The target is a YmaF family protein from Bacillota, and the sequence used here may represent just one domain of it. The binding site is a stretch of strands bearing aromatic and aliphatic side chains, bordered by loops that carry several acidic residues.

Target sequence: MPENAEEPGPALKQAEELYRIHVHAQTGATSVAAGHVHMHPGVSGAAQGRGASHYHRLWGATTYNDGHFHTYNGQTGPAELLGDGYHTHYFRFDTSYNEGHDHVLAGFVEPVREMPG

The starting design is a 71-residue minibinder: RRFLYRIRARNMEIDVYRDDDGTYSVAGTVDGEEFFIAPNLKTESLAKSIMRIAQRLVKKDPEAPKPNFNQ

Predicted starting complex, target first:
């Protein structure tokens, strides 16, 4: 479809749908709480929302450390452009409360390039 | 890992490192407690871009990097 069509909806909608099918890997260490940390490797859900405002759900279990683990379920902020077609998302939220404490997950997901290389 | 850059935003220090495997990472520190911000970045440029975004987020939203420990 030409970009100057009266209704760019089909081409724009397809581009938005391609955005919607991508995911981001992520990992990191939580904040220190109760003298320990956990790692939280995972893969996000598909993009939600539209265009540059899209975001991803992050959920899963942390690693088992200090005799326990936590769960997490949150979402990222909007896309942050990095150049060269890459983008990322910031996230910050708490784990579940277990064993008398919780932890903070904060960081950026692994960048994704819009066009396959 | 080798320290390359540090910037500050509010009570957070944001550092870029070159890791032993030749990739880059960004870490934040609040009150002596380090957070992973972004590991396994292919280039220094990506790490610096993320560092600047993190700085901007902290300046705009004082809650963004604030850890709520042990409570």
């Amino acid at each position: 479809m030409p970009e100057n069509a009266e209704e760019p909806g089909p081409a724009l909608k397809q581009a938005e749908e391609l955005y919607r099918i991508h995911v981001h890997a992520q990992t990191g260490a939580t904040s220190v709480a109760a003298g320990h940390v956990h790692m939280h490797p995972g893969v996000s859900g598909a993009a939600q929302g539209r265009g540059a405002s899209h975001y991803h759900r992050l959920w899963g279990a942390t690693t088992y450390n200090d005799g326990h683990f936590h769960t997490y379920n949150g979402q990222t902020g909007p896309a942050e452009l990095l150049g060269d077609g890459y983008h990322t998302h910031y996230f910050r939220f708490d784990t579940s409360y277990n064993e008398g404490h919780d932890h903070v997950l904060a960081g950026f997901v692994e960048p994704v390039r819009e066009m396959p290389g | 890992r080798r320290f390359l850059y540090r910037i500050r935003a509010r009570n957070m220090e944001i550092d870029v490192y070159r890791d032993d495997d030749g990739t880059y990472s960004v870490a934040g520190t609040v009150d002596g407690e380090e957070f992973f911000i972004a590991p396994n970045l292919k280039t220094e440029s990506l790490a610096k871009s993320i560092m600047r975004i993190a700085q901007r987020l902290v300046k705009k939203d004082p809650e963004a990097p604030k850890p709520n420990f042990n409570q």

All structures and outcomes here are computed, with each verdict resting on a prediction of the interface and none on an experiment.

At the start, the binder's first helix lays L46, S49, I50, I53, A54 and L57 across a surface formed by target E80, L82, Y86, T88, Y90 and F108. In the binder's fourth strand, I37 makes a backbone hydrogen bond with the backbone of target F108, while a loop near the binder's C-terminus passes target R92 and S31. Every mutation below is in the binder, and each variant is compared with the template, meaning the best design so far.

What does F35R do, given that F35, in the fourth strand, has no stable contact with the target? It is expected to make little difference, and the template stays. The arginine lands near the like charge of target R92, and the pose shifts so that binder F36 replaces I37 against target F108. Any repulsion is apparently mild or offset by the rearrangement.

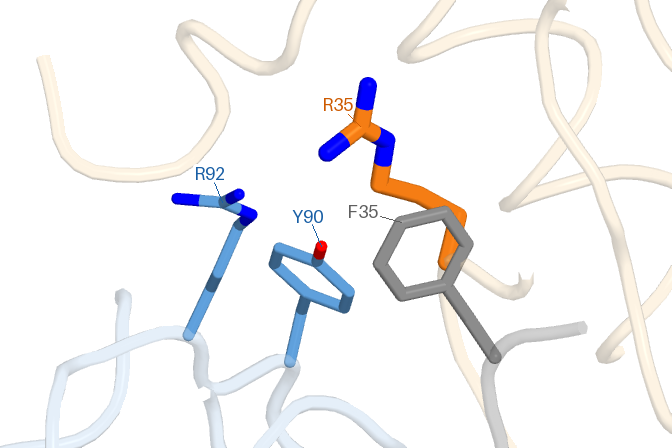
F35R near target Y90 and R92, with the old binder laid onto the new pose; the old side chain is gray, the new one orange and the target's residues blue. The close-ups each come from a single predicted structure, whose polar contacts are dashed; a bond that most other predictions lack is treated as absent in the text.

How do E33R, L46Q and S49A fare together? E33, in the fourth strand, makes no lasting target contact, while in the helix L46 rests on target L82 and Y86 and S49 rests on L82. The combination is expected to help, and it becomes the template. Q46 lies against target L82 and P111 and hydrogen-bonds to D84, A49 still meets L82, and R33 stays clear of the target. Glutamine may suit this border between nonpolar and acidic residues, and alanine favors helices, but the gain cannot be assigned to any one mutation.

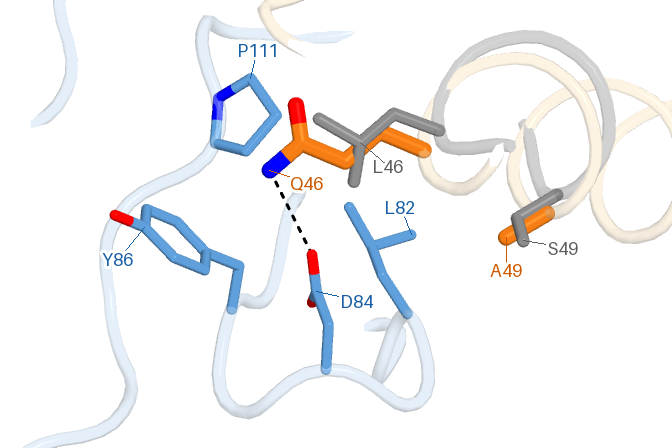
L46Q and S49A with target L82, D84, Y86 and P111.

What follows from L41A, A49E and I53V? Loop residue L41 sits on target P111, and in the helix A49 touches target L82 while I53 touches E80 and F108. This variant is expected to hurt badly and is set aside. A41 no longer reaches P111, although E49 and V53 keep their predecessors' partners. Binder Q46 trades its hydrogen bond to target D84 for contact with Y86, and binder I50 leaves target T88. Shrinking nonpolar side chains while placing a charge against a leucine plausibly loosens the fit, though the separate costs are unknown.

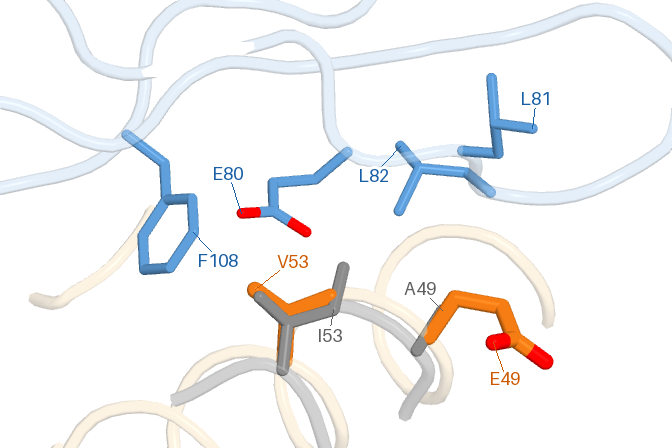
I53V and A49E with target E80, L81, L82 and F108.

What about N68K, in the C-terminal loop, where the asparagine only grazes target S31 and V32? The prediction is that it helps, so it joins the template. K68 forms salt bridges with target D94 and D102 and lies against V104. Meanwhile binder F36 moves from target G28 to A106, G107 and F108, and binder I37 stops packing against F108. Lysine's long chain and positive tip are a reasonable match for a valine beside aspartates, but with the strand also rearranging, the salt bridges need not be the source of the gain.

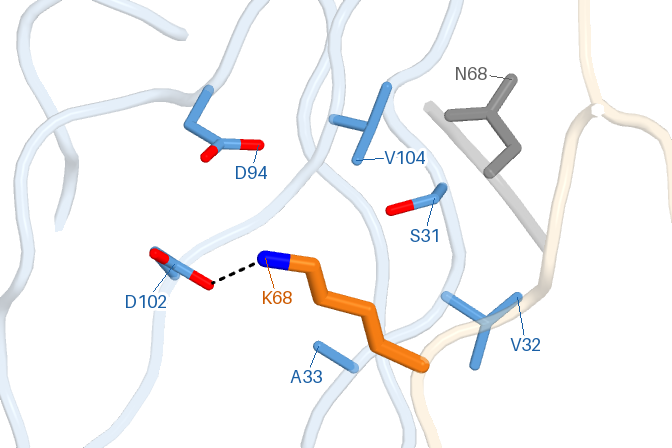
N68K with target S31, V32, D94, D102 and V104, the old binder laid onto the new pose.

In the helix, L57 leans on the rings of target Y90 and F108; what is the effect of L57A? It is expected to hurt severely, and leucine stays. A57 has no persistent target contact. Binder F36 swings from target A106, G107 and F108 to G28 and M39, and binder I37 regains its backbone hydrogen bond to F108. A methyl group is probably too short to cover the aromatic surface that leucine fills.

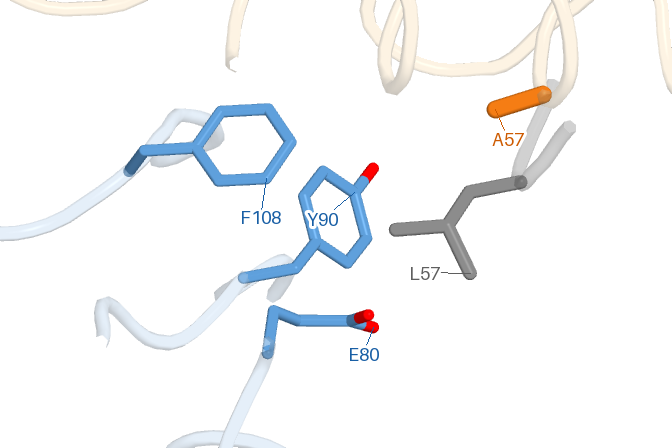
L57A with target E80, Y90 and F108.

How does L57W compare with the same leucine on target Y90 and F108? It is expected to hurt and is not kept. W57 touches Y90 and hydrogen-bonds to target E80, but misses F108. Binder F36 again leaves target A106, G107 and F108, while binder I37 engages F108 and binder P67 meets target S31. Tryptophan preserves some nonpolar contact, which may be why it costs less than alanine, yet its flat ring seems a poorer fit than leucine.

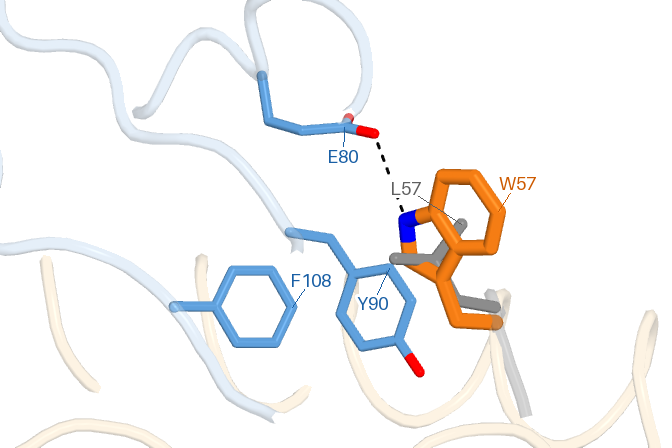
L57W with target E80, Y90 and F108.

What comes of E34A, at a fourth-strand position with no regular target partner? No real change is expected, so the template stands. A34 is equally uninvolved. Binder I37 gains its backbone hydrogen bond to target F108, and binder E63 loses the one to target R92. The side chain at 34 appears to matter little to the interface.

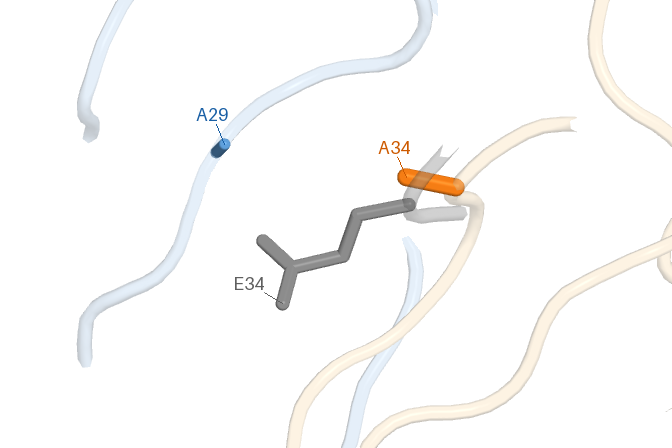
E34A near target A29.

What happens when the helix takes A49L, I50W and R56Y? In the template, A49 touches target L82, I50 nestles against L82, T88 and F108, and R56 forms a salt bridge with target E80. These mutations are expected to hurt greatly, and none is carried forward. The variant yields no reliable pose, so its contacts cannot be read. Larger side chains may crowd a close-fitting helix face, and tyrosine cannot make the salt bridge, but no single culprit can be identified.

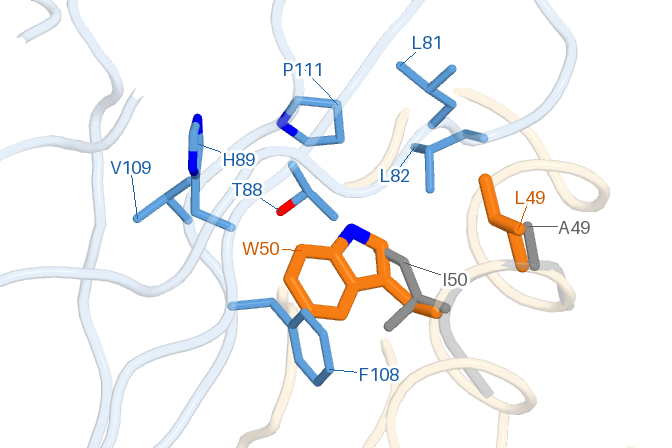
I50W and A49L on the earlier design's pose, with target residues including L82, T88, F108 and P111.

What does L41A do alone, in the loop where leucine covers target P111? It is expected to hurt, and the template keeps L41. Alanine falls short of P111, and binder I50 loses target T88, although binder I37 gains its backbone hydrogen bond to target F108. Leucine probably has the right size to sit on the proline ring. The same mutation may therefore explain part of the earlier loss alongside A49E and I53V.

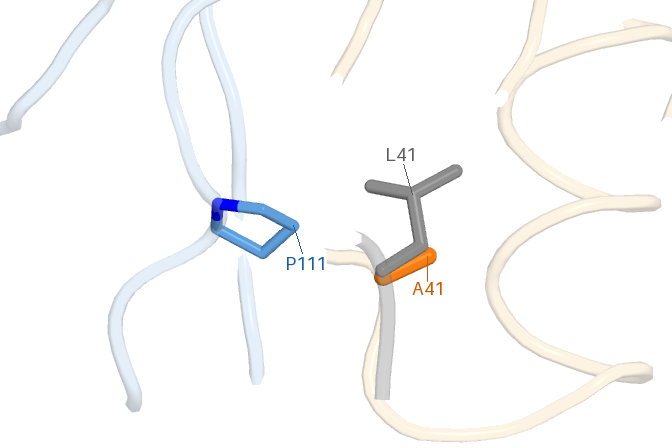
L41A beside target P111.

And L41Y, replacing that same leucine on target P111? This mutation is expected to hurt a great deal and is dropped. Y41 still touches P111, but binder A38 loses contact with target F108 and binder N40 loses its hydrogen bond to target E110. The rigid ring may displace the neighboring residues. Together with the alanine result, this suggests that position 41 needs a particular fit, beyond simply reaching P111.

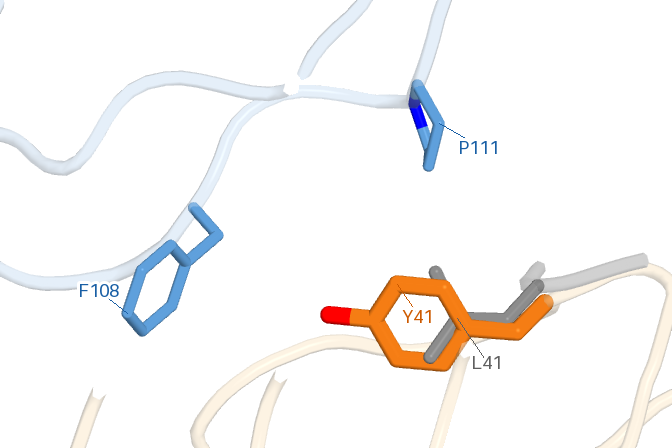
L41Y with target F108 and P111.

In the C-terminal loop, P65 only brushes target R92; how does P65F turn out? It is expected to help and is adopted into the template. F65 packs against target Y90 and F108, the rings that binder L57 also contacts. Binder I37 recovers both its packing and its backbone hydrogen bond with F108, as binder F36 withdraws from target A106, G107 and F108. The phenylalanine likely extends the nonpolar cluster over aromatic surface that proline could not reach.

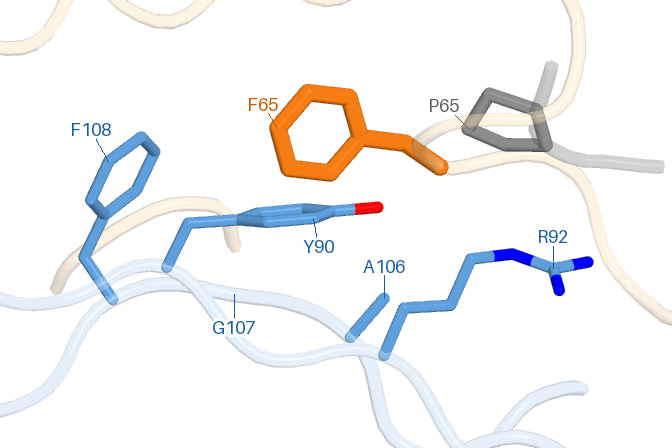
P65F with target Y90, R92, A106, G107 and F108.

What is the effect of Q46V, where the helix glutamine lies on target L82 and P111 and hydrogen-bonds to D84? Valine is expected to hurt, so glutamine remains. V46 only skims target L82, Y86 and P111, and new contacts of binder A38 with target F108 and binder F65 with target A106 do not make up the difference. A short, branched side chain probably lacks the reach needed here, and it cannot donate a hydrogen bond to D84.

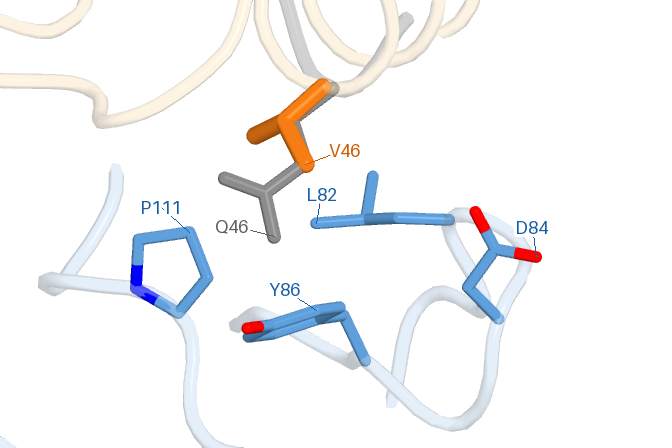
Q46V with target L82, D84, Y86 and P111.

With F65 now sharing target Y90 and F108 with helix residue L57, what does L57S do? It is expected to hurt heavily, and the template is unchanged. S57 keeps no stable hold on the target, and binder R56 loses its salt bridge to target E80, though binder F65 adds contact with target A106. Like alanine, serine seems too small for this spot, and F65 evidently cannot stand in for the leucine.

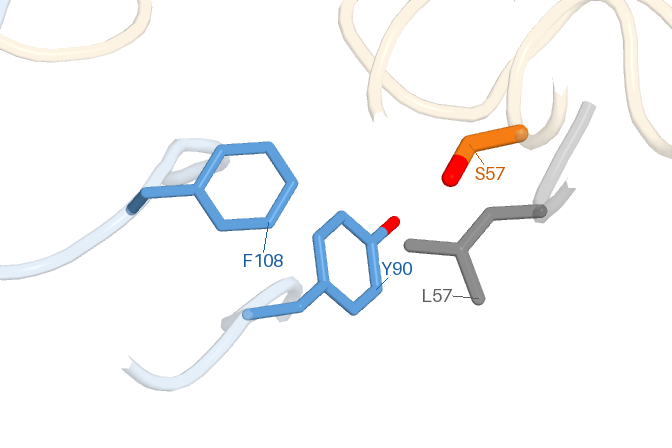
L57S with target Y90 and F108.

How do F36Y, P39V and K68D act together? Strand residue F36 rests on target G28, loop residue P39 hardly meets target T27, and K68 pairs with target D94 and D102 while touching V104. The set is expected to be roughly neutral and is not taken up. Y36 merely grazes target A106, V39 grazes T27 and E110, and D68 grazes V32, while binder N40 gains packing on E110. The contacts do not explain why losing the salt bridges costs so little; either they are dispensable in this template or the other mutations compensate.

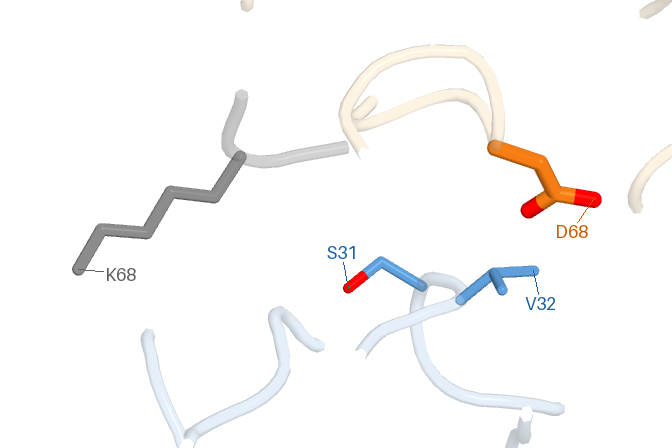
K68D with target S31 and V32, the old binder laid onto the new pose.

What results from F36L, E63R and P67I? F36 lies on target G28, and in the C-terminal loop the backbone of E63 hydrogen-bonds to target R92 while P67 touches target S31. Little change is expected, and the template holds. L36 makes only glancing contact with target A106, I67 has no steady partner, and binder F65 picks up A106. R63 keeps the hydrogen bond despite the reversed charge, presumably because the backbone makes it. These side chains seem peripheral, although opposing effects could cancel.

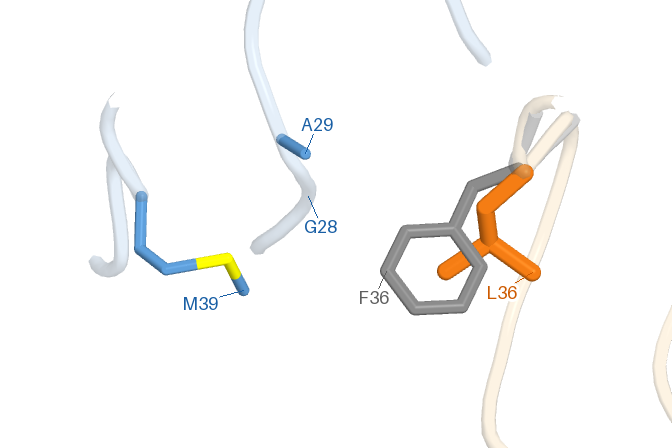
F36L with target G28, A29 and M39.

What does K68V do by itself, given the lysine's salt bridges to target D94 and D102 and its contact with V104? It is expected neither to help nor to hurt appreciably, and K68 is retained. V68 only lightly touches target S31, V32 and V104. In agreement with the variant containing K68D, the salt bridges appear to add little in this template. Exposed ion pairs compete with water, and F65 may now anchor the loop well enough without them.

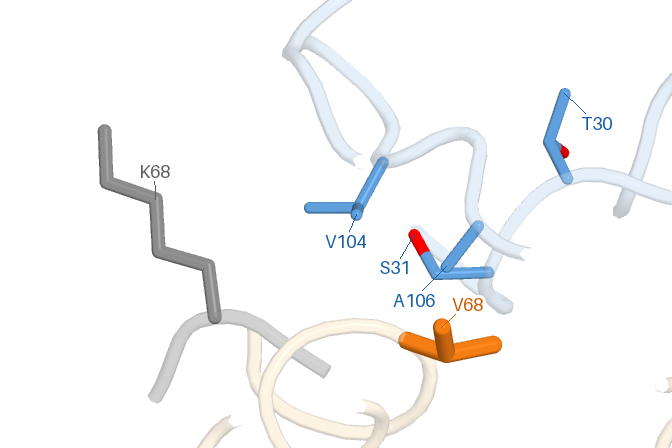
K68V with target T30, S31, V104 and A106, the old binder laid onto the new pose.

The best design overall carries E33R, L46Q, S49A, P65F and N68K. Its interface is predicted with confidence and is computed to be far better than that of the start.

Final sequence: RRFLYRIRARNMEIDVYRDDDGTYSVAGTVDGREFFIAPNLKTESQAKAIMRIAQRLVKKDPEAFKPKFNQ

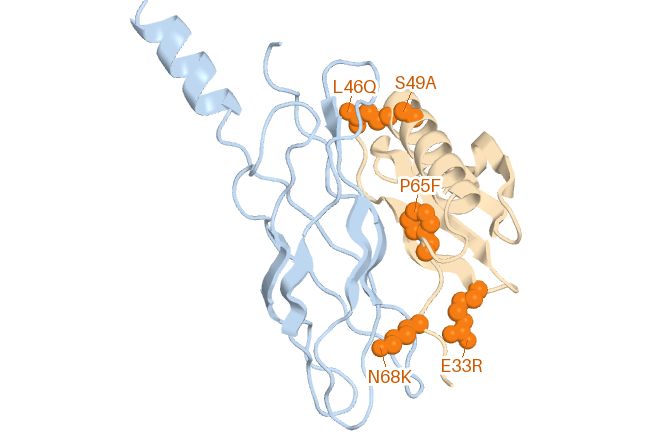
The final complex, with the target pale blue, the binder pale orange and the side chains that differ from the start as orange spheres.

The predictions favor a binder that covers target Y90 and F108 with well-fitted nonpolar side chains: leucine at 57 and phenylalanine at 65, supported by I50, I53 and A54 on F108. They also favor leucine at 41 on target P111, and glutamine over valine at 46, where it reaches target L82, P111 and D84. Backbone hydrogen bonds from binder I37 to target F108 and from the C-terminal loop to target Y90 and R92 frame this core, with binder R56 pairing with target E80 at its edge. Lysine at 68 is favored over the original asparagine but looks replaceable once F65 is present, and positions 34, 35, 36, 39, 63 and 67 tolerate the mutations tried.

The predictions argue against small side chains at 41 or 57, and also against tyrosine at 41 or tryptophan at 57. The helix face at 49, 50, 53 and 56 deserves caution too, since both variants that combine added bulk or charge with other changes there fare far worse.